Scientist: What surface does this minibinder cover?

Colleague: The target is the toxin co-regulated pilus biosynthesis protein Q C-terminal domain-containing protein from Enterobacterales. The binder pairs with one of its strands and covers the neighbouring sheet, helix and loops. All structures and binding effects here are computed predictions, not measurements.

Scientist: The target sequence is: MIQGKTWTAPAGTTLREMLMKWAQDTRCESGASPHWTVIWPVAVTDYRLDAPLTFRGSFETMLGQMFDLYRTAQKPLYAEASRMQCVVSVTDTPAGR

The 63-residue binder starts as: QPAAFRIIDPDKDPEAQREFLVRVYGRQPNGIERVEAFLQNPDFSARRRKPIEEALARLRAAQ

Predicted complex (target, then binder):
Amino acid sequence: MIQGKTWTAPAGTTLREMLMKWAQDTRCESGASPHWTVIWPVAVTDYRLDAPLTFRGSFETMLGQMFDLYRTAQKPLYAEASRMQCVVSVTDTPAGR
Amino acid sequence: QPAAFRIIDPDKDPEAQREFLVRVYGRQPNGIERVEAFLQNPDFSARRRKPIEEALARLRAAQ
């Protein structure tokens, strides 16, 4: 169980940039890689932050909070993650199940 | 509203793991190489390797 780590992104950064940084800072427990990685296709829109953004919890809890926040954006964002590959895949369509 | 985030558990849903790999890496220019690299990890059991092997076969067939 992971304690309440705080994830903070400064105003002026982008969502993609900060998510990639946070993944790089997170160890991959399965051993598939040293750290988590993010696949954010160029066709999927990014967002620049006008104000600081803060989340609390584990890396996986932070992911849930982030994508819950951006599902109401004009071009909503979605994600799936695999603990086995330590990969987050970002899309602009619902992942299905 | 549909769920915005989902985490896949390969031990409980190996079919979802296979489909994740096909969907994600089928759209990547080096997708086959990335999936092949996962099979080089000696820590994956035969059970965990099976959906990776199935995904790889589907990616190769689609080329």
């Amino acid at each position: 169980m992971i304690q309440g780590k705080t994830w903070t992104a400064p105003a002026g950064t982008t969502l993609r940039e900060m998510l990639m940084k946070w993944a790089q800072d997170t160890r991959c427990e399965s051993g598939a890689s040293p750290h988590w990685t993010v696949i954010w296709p160029v066709a999927v829109t990014d967002y620049r932050l006008d104000a600081p953004l803060t989340f609390r919890g584990s890396f996986e809890t932070m992911l849930g909070q982030m994508f819950d926040l951006y599902r109401t954006a004009q071009k909503p964002l979605y994600a799936e993650a695999s603990r086995m590959q330590c990969v987050v895949s970002v899309t602009d369509t619902p992942a299905g199940r | 509203q549909p769920a915005a985030f989902r985490i896949i558990d390969p031990d409980k849903d190996p079919e979802a793991q296979r489909e994740f790999l096909v969907r994600v890496y089928g759209r990547q220019p080096n997708g086959i190489e990335r999936v092949e690299a996962f099979l080089q990890n000696p820590d994956f059991s035969a059970r965990r390797r099976k959906p990776i092997e199935e995904a790889l076969a589907r990616l190769r067939a689609a080329q």

Each mutant is built on the best design so far, the baseline. In the binder's helices, Tyr25 grazes target Ile39 and Val87, and Arg48 rests on target Met84. Gain, loss or no change from Y25R with R48K?

Colleague: A predicted loss. Neither new residue keeps a steady contact, so either could be responsible.

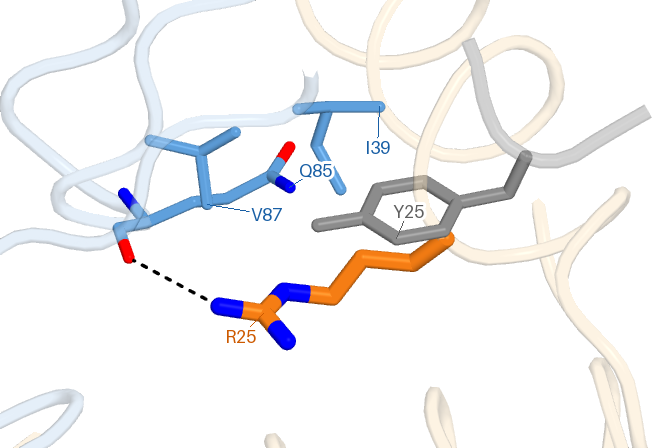
Y25R near target Ile39, Gln85 and Val87, with the old side chain gray, the new orange and target residues blue. These views use one predicted model apiece and draw its polar contacts as dashes; the text goes by what most predictions agree on, which may be fewer bonds.

Scientist: In the binder's loops, Ala4 touches target Phe67 and Arg71, and Phe44 touches target Met84. With A4G and F44W, is binding tighter, looser or the same?

Colleague: Tighter, as modelled, and both edits enter the baseline. Gly4 gives up that packing but retains a backbone hydrogen bond to target Ala79, while Trp44 spans target Ser30, Ala32 and Met84. The broader ring may help, though neither edit is isolated.

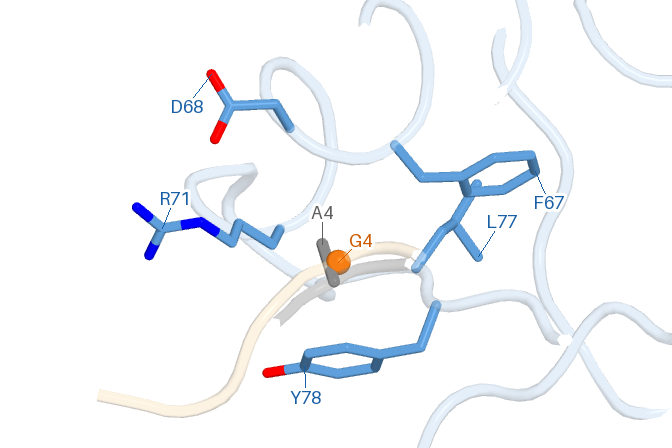
A4G near target Phe67, Arg71 and Tyr78.

Scientist: The binder's terminal Gln1 just brushes target Arg71. Is Q1W an improvement or a regression?

Colleague: Neither; it is predicted to perform on par and is not kept. Trp1 lies against that arginine, apparently adding little.

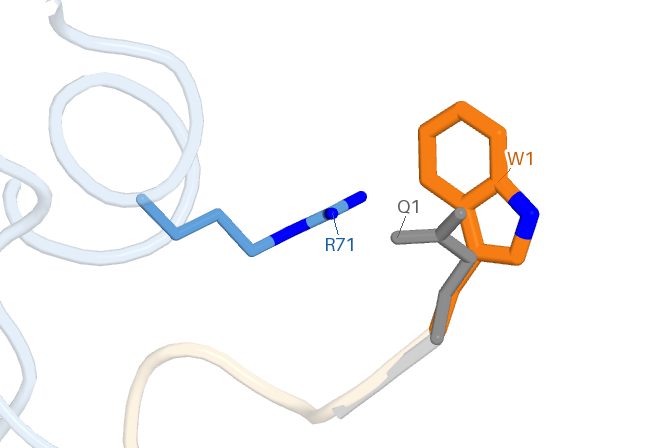
Q1W beside target Arg71.

Scientist: Binder Gly4 bonds to target Ala79, and Ile7, on the binder's strand, touches target Glu60, Ala81 and Arg83. What verdict would you give G4W with I7Y?

Colleague: Unfavourable; predicted binding goes down. Trp4 reaches target Phe67, Asp68, Arg71 and Tyr78, and Tyr7 bonds to the target's Glu60 backbone, but binder Pro2 leaves target Pro94. The added bulk may disturb neighbouring contacts.

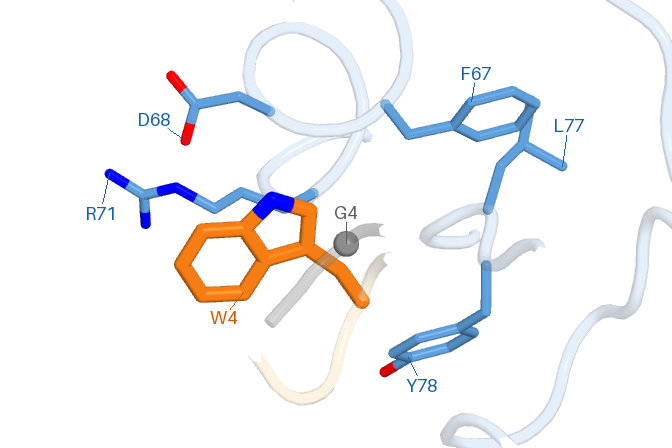
G4W near target Phe67, Asp68, Arg71 and Tyr78.

Scientist: Val24, in the binder's first helix, sits against target Ser89. Gain, loss or no change from V24T?

Colleague: No predicted change, so valine stays. Threonine adds a hydrogen bond to that serine, perhaps only repaying the cost of taking its hydroxyl out of water.

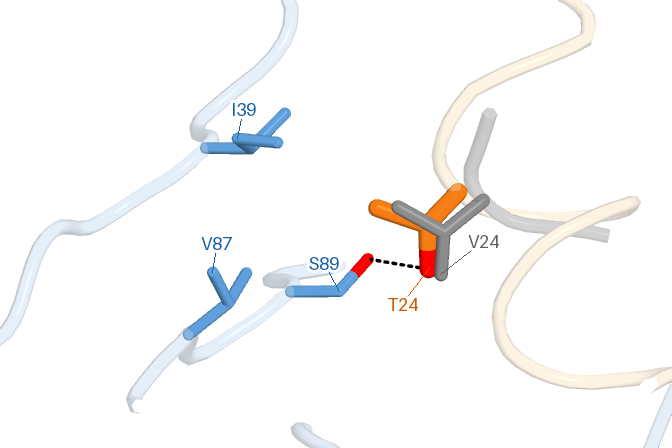
V24T near target Ile39, Val87 and Ser89.

Scientist: Binder Gln1 and Ala3 both skim target Arg71, and the alanine also skims target Tyr78. Give a verdict on Q1H with A3S: tighter, looser or the same?

Colleague: The same, by prediction, and neither is kept. Ser3 also brushes target Ala95, but these contacts all seem too light to matter.

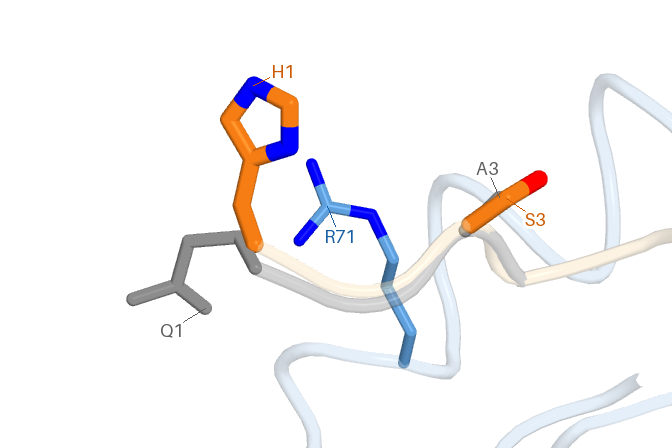
A3S and Q1H near target Arg71.

Scientist: Binder Gln1 still grazes target Arg71, and binder Arg48 meets target Met84. Is Q1S with R48K an improvement or a regression?

Colleague: A predicted improvement, and the new baseline. Ser1 and Lys48 make the same contacts as before, leaving the gain unexplained. R48K also appears in an earlier losing pair, so its own effect is unclear.

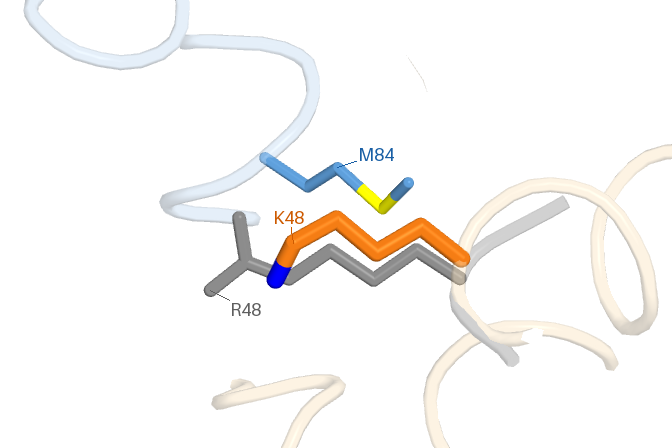
R48K beside target Met84.

Scientist: Binder Arg6 pairs its backbone with target Ala79 and Ala81 and touches Glu80. From the binder's first helix, Phe20 covers target Glu80, Ala81, Ser82, Val87 and Ser89. Your verdict on R6L with F20A?

Colleague: Strongly unfavourable; predicted binding falls sharply. No reliable bound arrangement emerges, so new contacts are unknown. Removing the ring plausibly hollows out the interface, though losing the arginine may contribute.

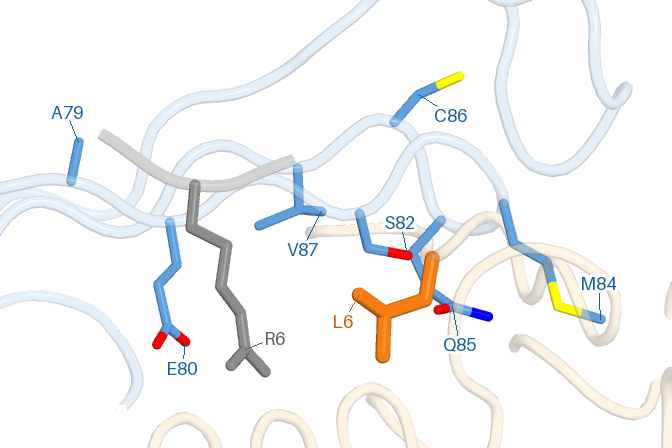
R6L laid onto the earlier design's pose, near target Ala79, Glu80 and Ser82.

Scientist: In the binder's opening loop, Pro2 rests on target Pro94 and Gly4 bonds to target Ala79. Gain, loss or no change from P2L with G4I?

Colleague: A computed loss. Both contacts survive and Ile4 adds target Phe67 and Arg71, but binder Ile7 and Phe20 lose their packing against target Ala81. As with tryptophan, bulk at position 4 may unsettle the fit.

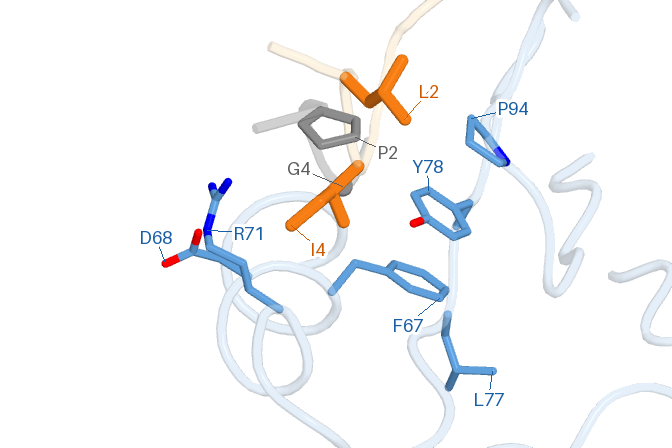
G4I and P2L near target Phe67, Arg71 and Pro94.

Scientist: Binder Ser1 hardly reaches target Arg71. Does S1Y make binding tighter, looser or the same?

Colleague: Looser, in the prediction. Tyr1 finds no stable partner. Size alone is a poor explanation, since tryptophan is tolerated here on an earlier baseline.

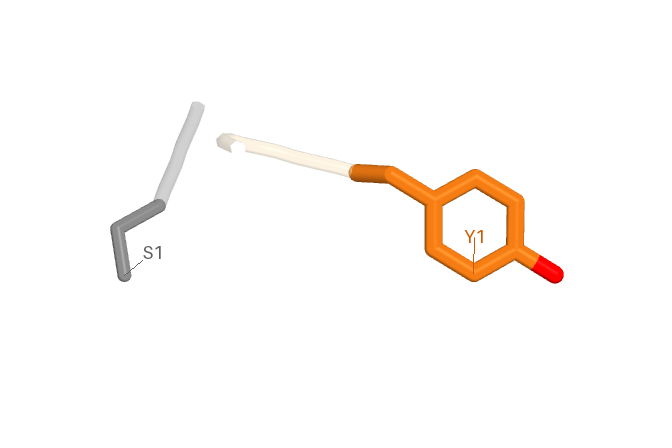
S1Y, with the old binder laid onto the new pose and no target residue close enough to draw.

Scientist: Leu39, in the binder's second helix, has no lasting target contact. Is L39A an improvement or a regression?

Colleague: A modelled improvement, carried forward. Ala39 has no lasting contact either, but target Gln85 trades binder Gln17 and Leu21 for packing and a hydrogen bond with binder Tyr25, and binder Phe38 gains target Met84. The smaller side chain may let the helices settle differently.

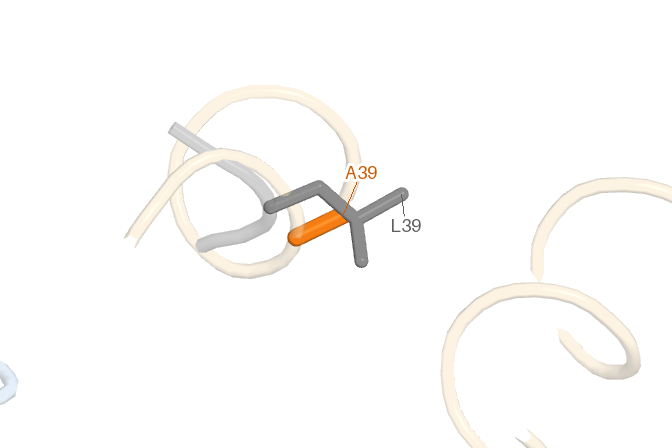
L39A, with no target residue close enough to draw.

Scientist: Binder Ala3 brushes target Arg71 and Tyr78, and Gln17, in the binder's first helix, hydrogen-bonds to target Ser82. What verdict would you give A3P with Q17Y?

Colleague: Unfavourable; expected binding drops. Pro3 keeps the light contacts, while Tyr17 meets target Met84 and bonds to Gln85. However, target Arg83 loses its backbone bond with binder Ile8 and its salt bridge with binder Asp9, which may outweigh those additions.

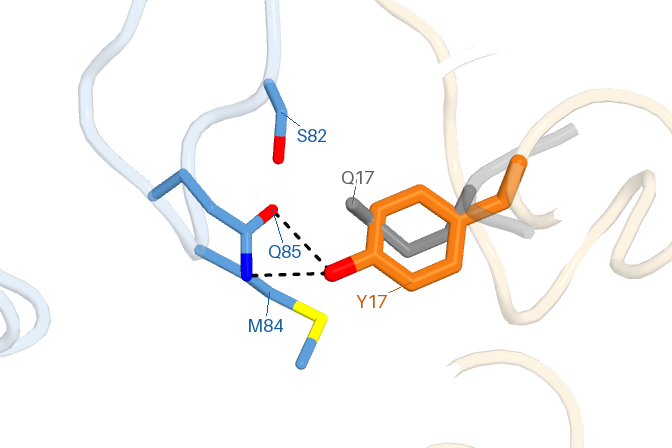
Q17Y near target Ser82, Met84 and Gln85.

Scientist: Ile8, on the binder's strand, makes backbone bonds to target Ala81 and Arg83. Gain, loss or no change from I8V, together with A3P at that lightly touching alanine?

Colleague: A predicted loss. Pro3 changes little, and Val8 touches target Glu80 but drops the Arg83 bond. Shorter strand pairing may be the cost, despite a new bond from binder Ser1 to target Arg71.

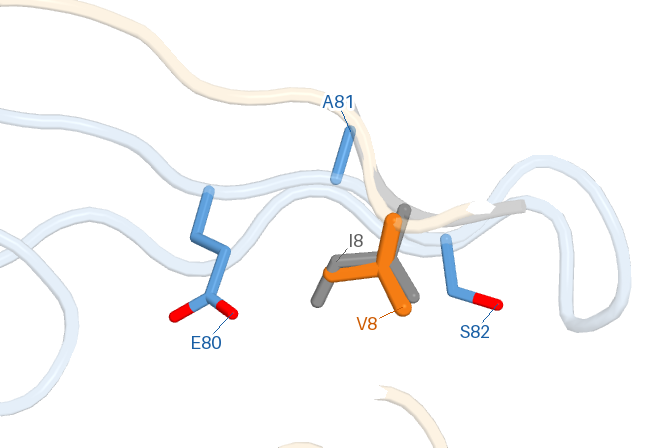
I8V near target Glu80, Ala81 and Ser82.

Scientist: In the binder's helices, Arg23 forms a salt bridge with target Glu80 and touches Gly96, while Phe38 lies against target Ala32, Met84 and Gln85. With R23M and F38Y, tighter, looser or the same?

Colleague: Far looser, as computed. Uncharged Met23 loses the bridge, and Tyr38 bonds to the target's Gln85 backbone but leaves Met84. Binder Ile8 and Asp9 also lose their bonds to target Arg83. Lost charge, an awkward hydroxyl or both could be responsible.

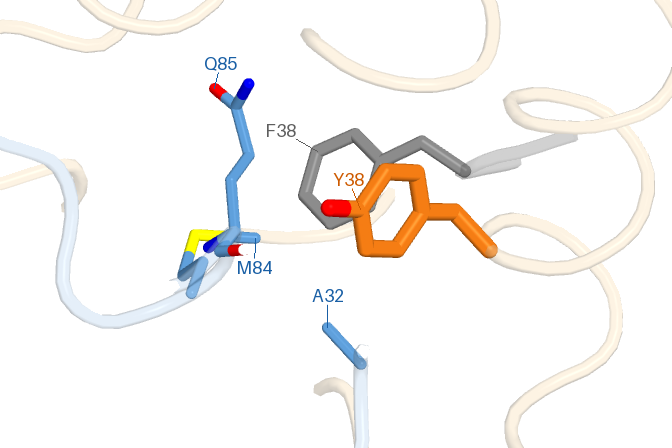
F38Y near target Ala32, Met84 and Gln85.

Scientist: Binder Ala3 skims target Arg71 and Tyr78, and binder Arg6 bridges to target Glu80 alongside its strand pairing. Is A3V with R6K an improvement or a regression?

Colleague: Neither; predicted binding is on par, and the baseline stands. Val3 remains peripheral. Lys6 keeps the backbone bonds without the salt bridge, suggesting that this bridge is dispensable.

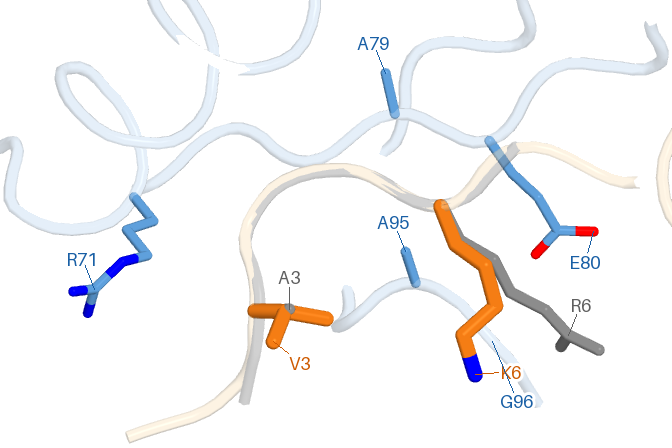
R6K and A3V near target Arg71, Ala79, Glu80 and Ala95.

Scientist: Back to binder Arg23, paired with target Glu80, and binder Phe38, against target Ala32, Met84 and Gln85. Your verdict on R23Q with F38Q?

Colleague: Unfavourable; modelled binding goes down. Gln23 has no steady partner, Gln38 holds only target Gln85, and the bonds to target Arg83 disappear again. Glutamines probably cannot replace both a charge and a nonpolar ring.

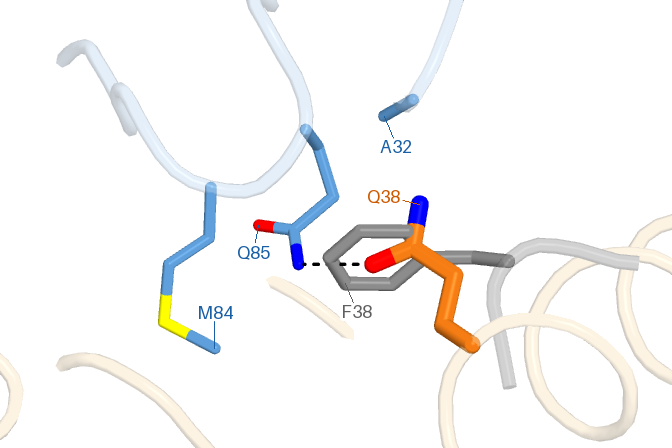
F38Q near target Ala32, Met84 and Gln85.

Scientist: Binder Gly4 bonds to target Ala79, and binder Ala39 has no steady target contact. Gain, loss or no change from the reversions G4A and A39L?

Colleague: A loss, by prediction. Ala4 regains target Phe67 and Arg71, and Leu39 stays off the interface, but the binder loses its packing with target Pro94 and its bonds to Arg83. Either larger side chain might shift the fit.

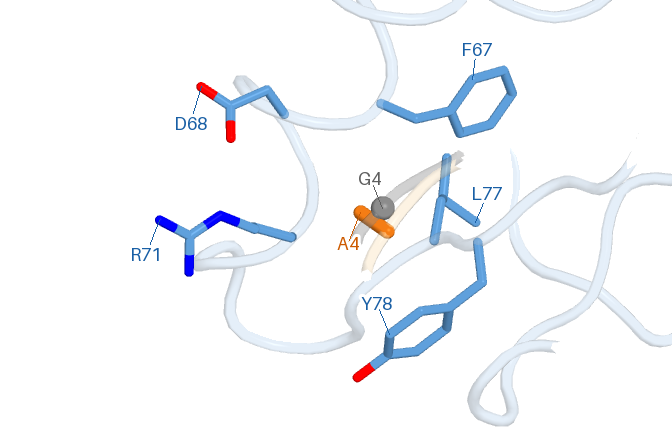
G4A near target Phe67, Arg71 and Tyr78.

Scientist: And I8V alone, where binder Ile8 pairs with target Ala81 and Arg83: tighter, looser or the same?

Colleague: Predicted to be looser. Val8 again loses the Arg83 bond, even as binder Leu21 and Ile52 gain packing. This loss needs no A3P, and suggests that isoleucine's extra carbon helps position the backbone.

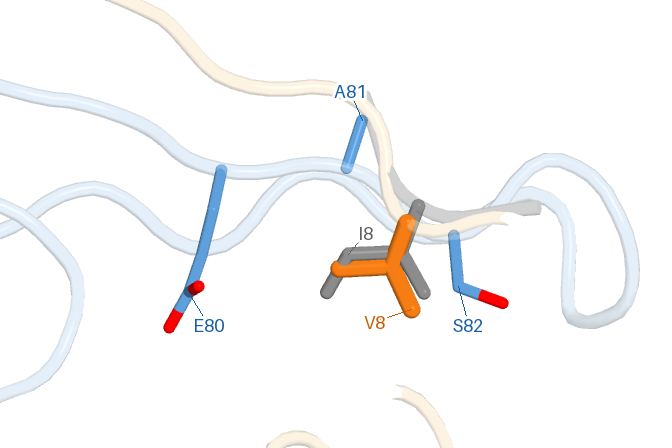
I8V beside target Glu80, Ala81 and Ser82.

Scientist: Which design comes out best overall?

Colleague: The one carrying Q1S, A4G, L39A, F44W and R48K. It is predicted to bind far better than the start, with a confidently modelled interface.

Its sequence is: SPAGFRIIDPDKDPEAQREFLVRVYGRQPNGIERVEAFAQNPDWSARKRKPIEEALARLRAAQ

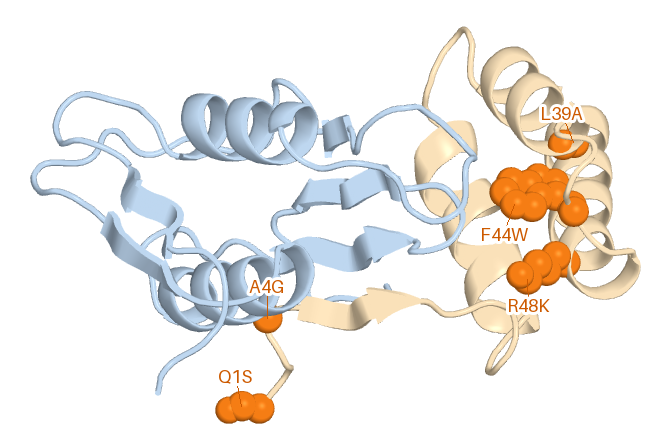
The final complex, with the target pale blue, the binder pale orange and side chains that differ from the start as orange spheres.

Scientist: So what does this target want from a binder?

Colleague: The predictions favor backbone pairing from binder Gly4, Arg6 and Ile8 to target Ala79, Ala81 and Arg83, extended by a salt bridge from binder Asp9. Around it they favor nonpolar rings: binder Phe5 against the target helix, binder Phe20 across the sheet, and binder Phe38 and Trp44 against target Ala32 and Met84. Positively charged binder Arg23 complements target Glu80, and binder Tyr25 hydrogen-bonds to target Gln85. Much of this rests on contacts or paired edits; the clearest single preferences are isoleucine at binder position 8 and alanine at 39.

They disfavor designs that enlarge binder Gly4, replace Arg6 and Phe20 together, or replace Arg23 and Phe38 together. Extra contacts at the rim bring little predicted benefit, and designs that shorten the strand pairing repeatedly fare worse.